Q: The target is the tRNA threonylcarbamoyladenosine biosynthesis protein TsaE.

Target sequence: MKHEFKSISADQTIEFGKRLAALLKLGDIVLLTGDLGAGKTTITKGIAKGLNITEKVNSPTFNILKIYLKGDKPLFHIDAYRLEDDKRDIGLDEYIGEAGITVIEWPMYIKHLVPSEALEIKITHCDLTSRNIVISGSGHYTKVVSVIAKEFK

Starting binder: NQEIREIRAEIRELTQDIEDLERKLQRLKREYEEAKRRGDSREVVEELKRRVRRTERLIYLVKFHREYLREYLREAIREEAERARQ

A: All the structures and binding outcomes here are computed predictions, and none has been measured.

Q: Is the binder weaker or stronger with R57→Q/F64→L?

A: Neither, by the prediction, so the starting design remains the parent. Both positions are on the binder's second helix. Glutamine 57 gives up arginine's salt bridge and backbone hydrogen bond with target E94 and rests against target A99. Leucine 64 lies against target E94, where phenylalanine covered I90 and G91. Binder H65 gains a backbone hydrogen bond to target Y95, so gains and losses may cancel.

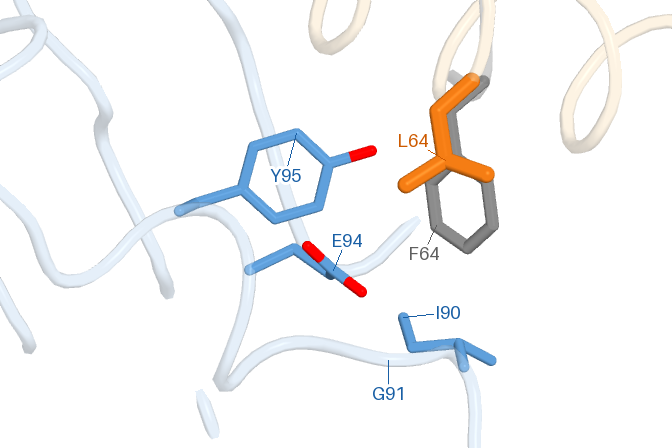
Binder F64→L beside target I90, G91, E94 and Y95, with the old side chain gray, the new one orange and target residues blue. These views use one predicted model apiece and draw its polar contacts as dashes; the text goes by what most predictions agree on, which may be fewer bonds.

Q: Would R57→S/L69→W disrupt binding?

A: Yes, predicted binding is weaker, and the parent stays. Serine 57 is too short to keep the links to target E94. Farther along the second helix, tryptophan keeps leucine's contact with target N63 but loses F62. Binder E3 and I7 also leave that ring, suggesting that the bulky indole unsettles this end of the interface.

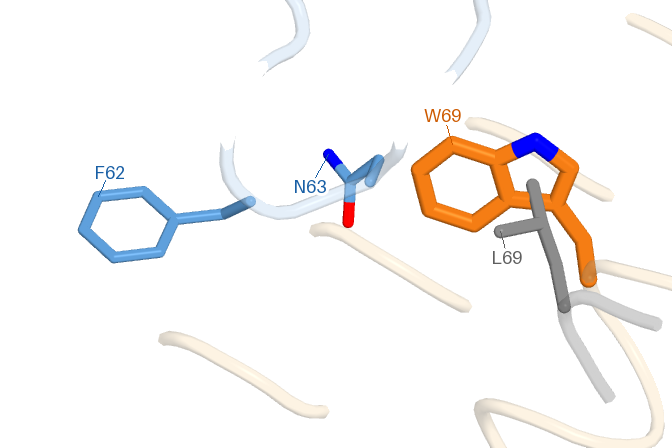
Binder L69→W with target F62 and N63.

Q: Is binding worse or better with E13→K/F64→L?

A: Better in the model, and this becomes the parent. On the first helix, E13 paired with target K66 but sat near the like charge of E55. Lysine forms a salt bridge with target E55 and hydrogen-bonds to the backbone of I67. Leucine 64 again shifts from target I90 and G91 to E94, and binder H65 bonds to target Y95. Turning repulsion into attraction plausibly helps, though neither substitution is seen alone.

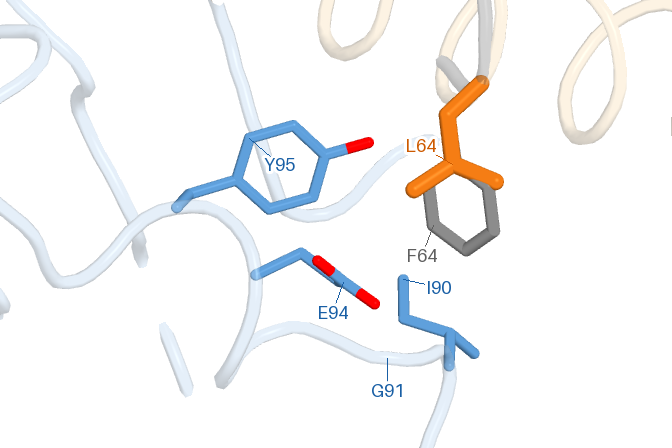
Binder F64→L with target I90, G91, E94 and Y95.

Q: Would E10→D/E56→K make the binder better?

A: Probably not; predicted binding looks unchanged, so the parent is kept. The shorter aspartate, on the first helix, trades a salt bridge with target K66 for a hydrogen bond to N63, apparently an even exchange. Binder position 56, on the second helix, makes no lasting contact with either charge.

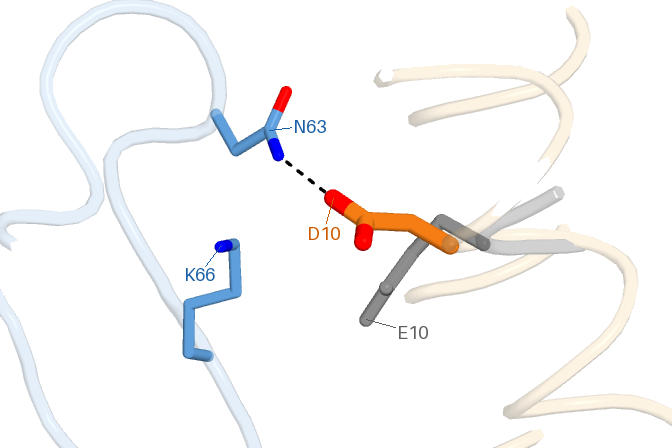
Binder E10→D with target N63 and K66.

Q: Weaker or stronger: the binder with L64→V/Y68→M?

A: Weaker, as modelled. Valine 64 loses leucine's contact with target E94 and only grazes Y95. One helical turn on, methionine 68 keeps target I90 but lacks tyrosine's contact with N63. Together they seem to cover less of the surface, and neither is kept.

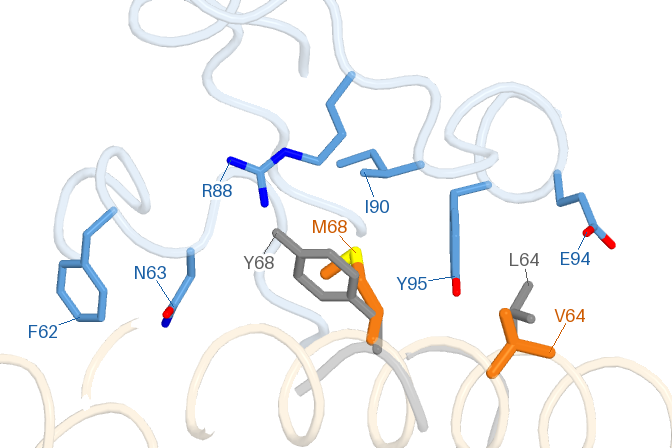
Binder L64→V/Y68→M with target F62, N63, R88, I90, E94 and Y95.

Q: Would E6→D/D17→A disrupt binding?

A: Yes, the prediction is worse, and the parent stands. Both lie on the first helix. Aspartate 6 still meets target F62, but alanine 17 hardly reaches target L69, which aspartate lay against. Binder L21 also leaves that leucine, and binder K13 loses its bond to target I67. The first helix may be less well seated, despite new contacts from the second.

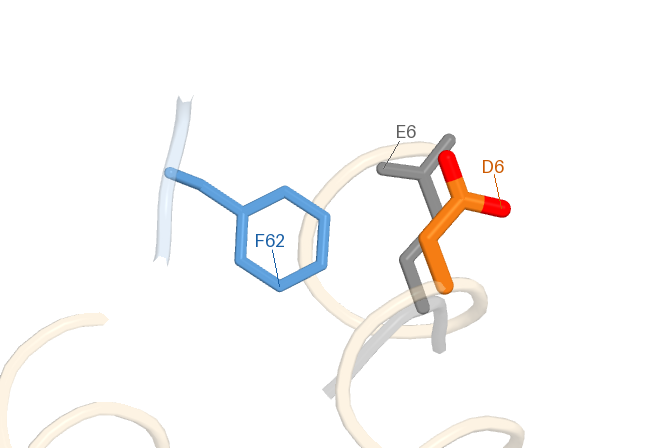
Binder E6→D with target F62.

Q: Is binding worse or better with L64→Y/Y68→D?

A: Worse, according to the model, so both are dropped. Tyrosine 64 spreads over target I90, G91, E94 and Y95, where leucine met only E94. Aspartate 68 keeps target I90 but loses N63. Replacing a ring with a small acid beside hydrophobic I90 may cost more than the wider contact returns.

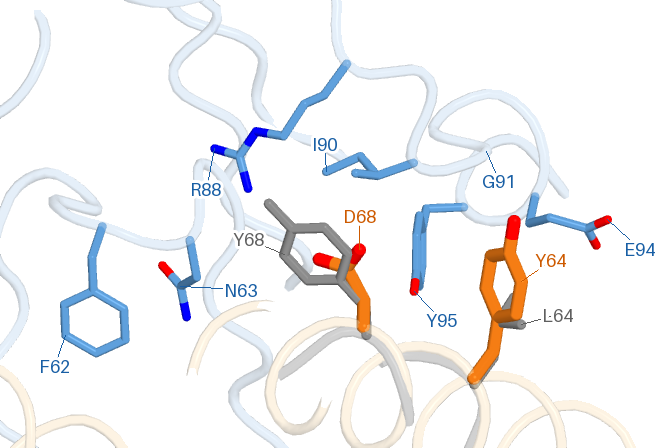
Binder L64→Y/Y68→D with target F62, N63, R88, I90, E94 and Y95.

Q: Would E6→R/Y68→E make the binder better?

A: Probably not; it is predicted to be worse, and the parent is unchanged. Arginine 6 only brushes target F62, against which glutamate rested. Glutamate 68 finds a hydrogen bond to target Y95 but abandons N63 and I90. With the methionine and aspartate results, this suggests that the site prefers tyrosine's broad ring, although each replacement came with a second substitution.

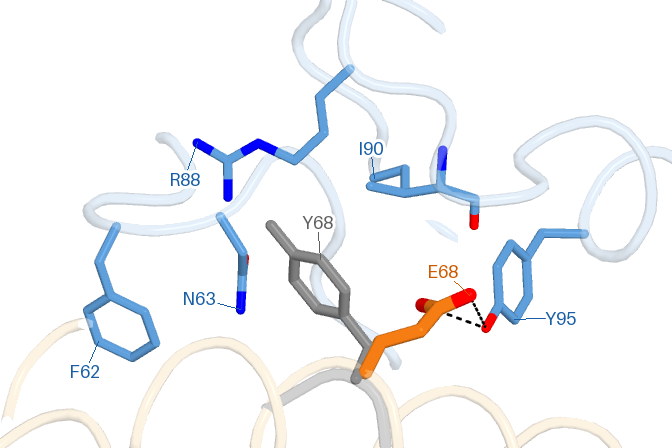
Binder Y68→E with target F62, N63, R88, I90 and Y95.

Q: Is the binder weaker or stronger with E6→L/L61→I?

A: Weaker in the prediction, so we keep the parent. Leucine 6 preserves the contact with target F62. Isoleucine 61, in the middle of the second helix, keeps target F76 and Y95 but loses E94, and binder H65 loses its backbone bond to target Y95. Branching nearer the backbone may fit this spot less well than leucine's shape.

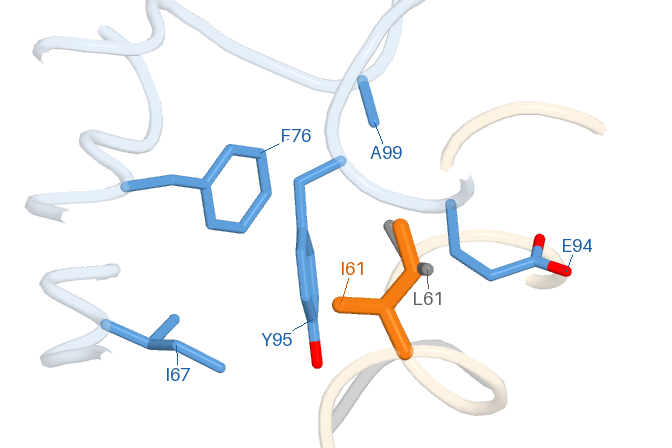
Binder L61→I with target I67, F76, E94, Y95 and A99.

Q: Would L61→F/L64→M disrupt binding?

A: Yes, severely in the model, and neither is retained. Phenylalanine 61 keeps target F76 and Y95 and extends to L65, I67 and I96. However, both substituted positions leave target E94, and methionine 64 finds no stable partner. Binder R57 loses its salt bridge to target E94, and binder H65 its bond to target Y95. The larger ring may gain its contacts by displacing its neighbours.

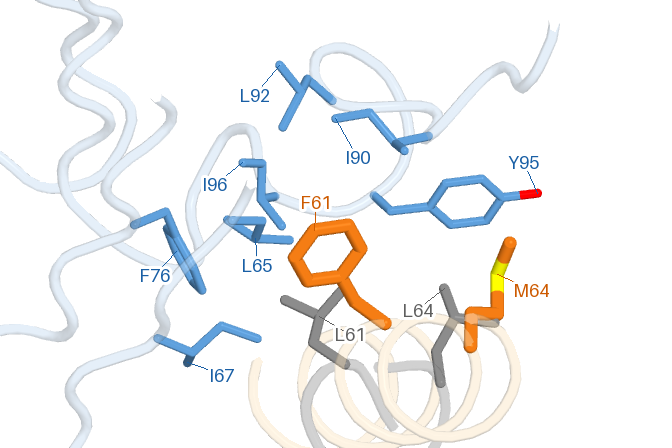
Binder L61→F/L64→M with target L65, I67, F76, I90, Y95 and I96.

Q: Is binding worse or better with E10→Q/D17→W?

A: Much worse, as computed, so the parent stays. Neutral glutamine 10 swaps the salt bridge with target K66 for a hydrogen bond to N63, much as aspartate did without evident cost. Tryptophan 17 reaches beyond target L69 to E55 and I67, while binder K13 and V62 lose their hold on target I67 and binder L21 leaves target L69. Crowding by the indole is a plausible cause.

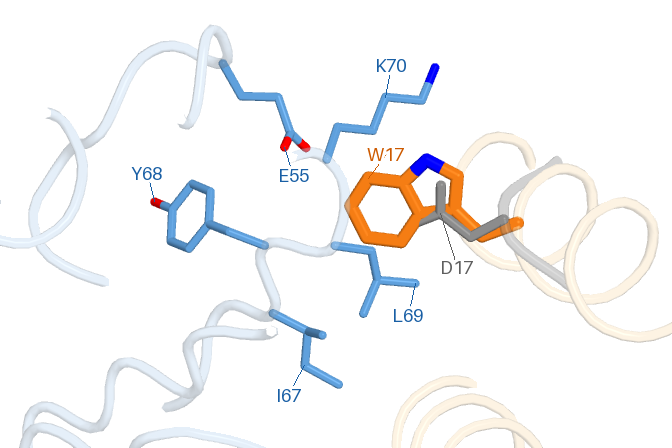
Binder D17→W with target E55, I67 and L69.

Q: Would E3→D/L61→Y make the binder better?

A: Probably not; the prediction is far worse, and both are discarded. Aspartate 3, near the binder's N-terminus, loses an already faint contact with target F62. Tyrosine 61 hydrogen-bonds to target E94 and Y95 but gives up F76, and binder R57 loses both links to target E94. As with phenylalanine, a ring here seems to disturb the neighbouring salt bridge.

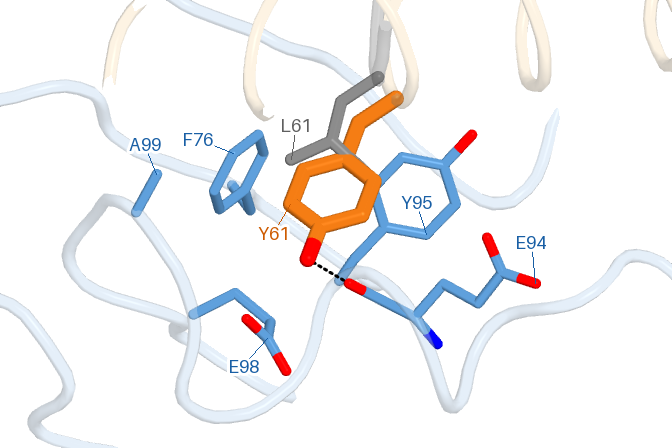
Binder L61→Y with target F76, E94 and Y95.

Q: Weaker or stronger: the binder with E6→M/L58→Q?

A: Far weaker by the prediction, leaving the parent in place. Methionine 6 still lies against target F62. On the second helix, leucine 58 nestled against target P74 and A99, whereas glutamine offers only a hydrogen bond to the A99 backbone. A polar amide probably compensates poorly for that hydrophobic contact.

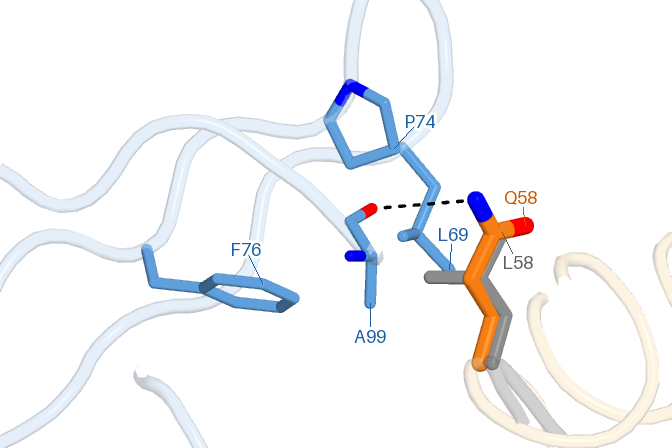
Binder L58→Q with target L69, P74, F76 and A99.

Q: Would Y72→K/E75→D disrupt binding?

A: No, it enhances predicted binding, and this design becomes the parent. Late in the second helix, tyrosine 72 simply leaned on target F62. Lysine hydrogen-bonds to the F62 backbone and forms a salt bridge with target D86, though it also lies against the like-charged R88. Aspartate 75 pairs with that arginine, where glutamate had no lasting partner, and binder Y68 gains a hydrogen bond to target D86. The pair appears to complement both charges of this target loop.

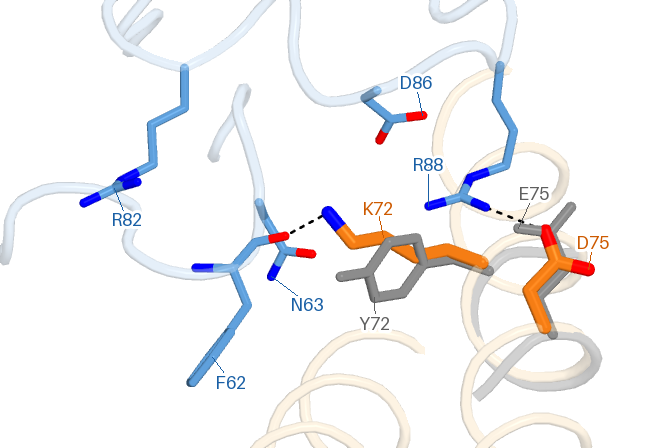
Binder Y72→K/E75→D with target F62, D86 and R88.

Q: Is binding worse or better with D17→Q/K72→Y?

A: Much worse in the model, so the parent is retained. Glutamine 17 keeps target L69 and bonds to the backbone of target I67, while binder K13 loses its own bond there. The restored tyrosine 72 only skims target F62, R82 and R88, without lysine's salt bridge or hydrogen bond. Binder Y68 also lets go of target D86 and R88. Either helix could account for the decline.

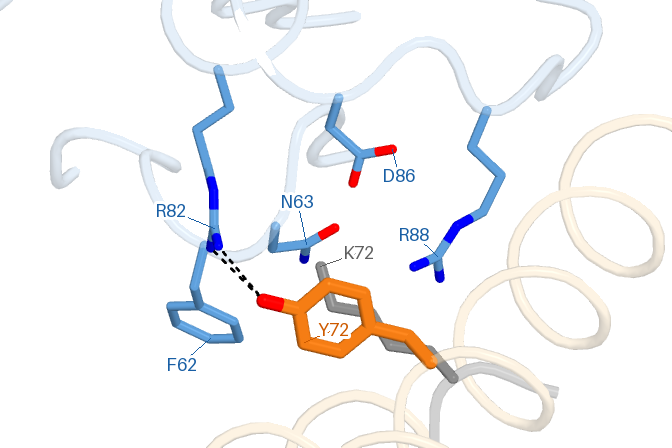
Binder K72→Y with target F62, R82, D86 and R88.

Q: Would V62→R/H65→Y make the binder better?

A: Probably not; it is predicted to be far worse and is set aside. In the parent, both residues sit against target I67, and histidine also hydrogen-bonds to target L65 and Y95. The variant has no reliably modelled placement, so its contacts are unknown. A long charged chain and a larger ring may simply not fit at the centre of the interface.

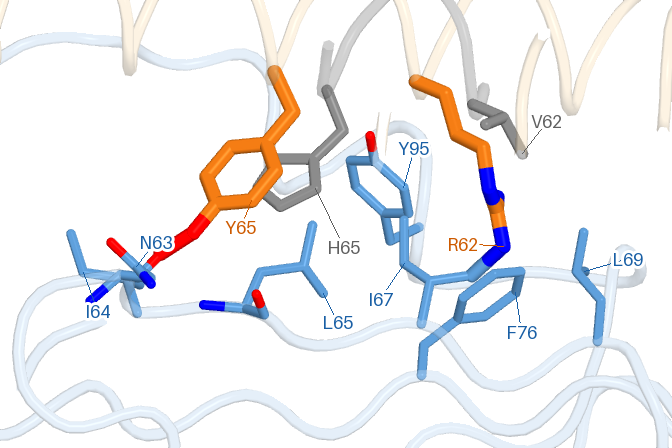
Binder V62→R/H65→Y with target L65, I67 and Y95.

Q: Is the binder weaker or stronger with E3→V/K72→W?

A: Weaker, as predicted by the model, and the parent stands. Valine 3 retains little of glutamate's contact with target F62. Tryptophan 72 lies against target F62 and N63 but cannot form a salt bridge with D86, and binder Y68 loses its bond to that aspartate too. Aromatic contact seems a poor replacement for these polar links.

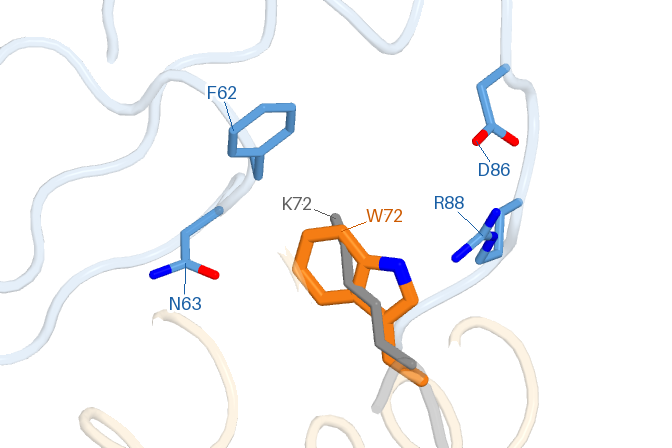
Binder K72→W with target F62, N63, D86 and R88.

Q: Would R57→N/K72→E disrupt binding?

A: Yes, computed binding falls, so neither is carried forward. Asparagine 57 loses target E94 and just grazes A99. Glutamate 72 pairs with target R88 but gives up D86 and the F62 backbone. Binder Y60 and Y68 also lose their hydrogen bonds to target E94 and D86, respectively. The new salt bridge apparently cannot offset losses at both target acids.

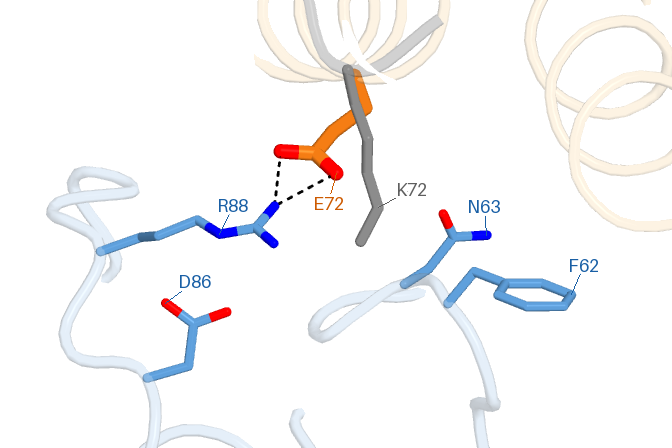
Binder K72→E with target F62, D86 and R88.

Q: Is binding worse or better with K13→R/E71→F?

A: Worse in the prediction, and the parent stays. Arginine 13 keeps lysine's links to target E55 and I67 but presses against the positive K66, which may repel it. On the second helix, phenylalanine 71 loses glutamate's contact with target R88 and finds no other. Binder Y60 also leaves target E94, for no reason evident from these contacts.

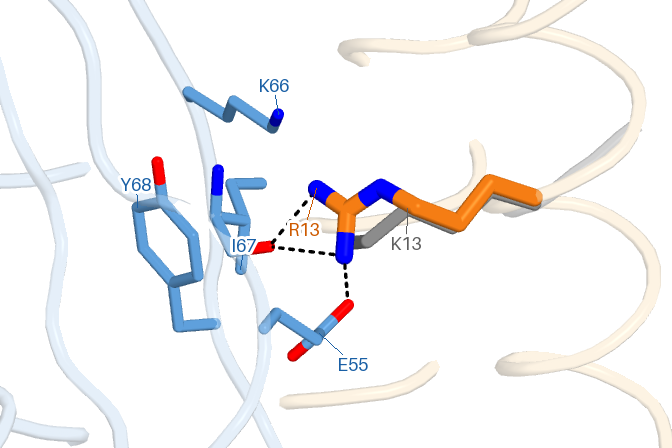
Binder K13→R with target E55, K66 and I67.

Q: Which design is best overall?

A: The one carrying E13→K/F64→L/Y72→K/E75→D. It is predicted to bind far better than the starting design, with a confidently modelled interface.

Final sequence: NQEIREIRAEIRKLTQDIEDLERKLQRLKREYEEAKRRGDSREVVEELKRRVRRTERLIYLVKLHREYLREKLRDAIREEAERARQ

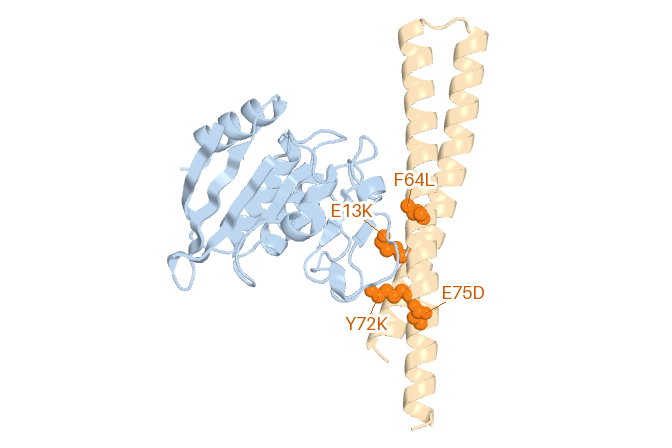
The whole final complex, with the target pale blue, the binder pale orange and side chains that differ from the start as orange spheres.

Q: What does this target want from a binder?

A: The predictions favor a closely fitted core on the second helix, though paired substitutions make each position's role an inference. Binder L58 meets target P74, binder L61 meets target F76 and Y95, and binder V62 and H65 lie against target I67. Binder L64 sits by target E94 and Y95, and binder Y68 spans target D86, R88 and I90.

Around that core, they favor complementary charges: binder K13 for target E55, and binder K72 and D75 for target D86 and R88. Binder R57 pairs with target E94, although glutamine there is tolerated alongside F64→L. Positions 10 and 56 tolerate E10→D/E56→K.

The predictions weigh against rings at binder positions 61 and 72, a polar residue at 58, and enlarging 62 and 65 together. They also disfavor the replacements tried for binder D17 and Y68. A larger side chain that touches more of the target is a poor trade if its neighbours lose their hydrogen bonds and salt bridges.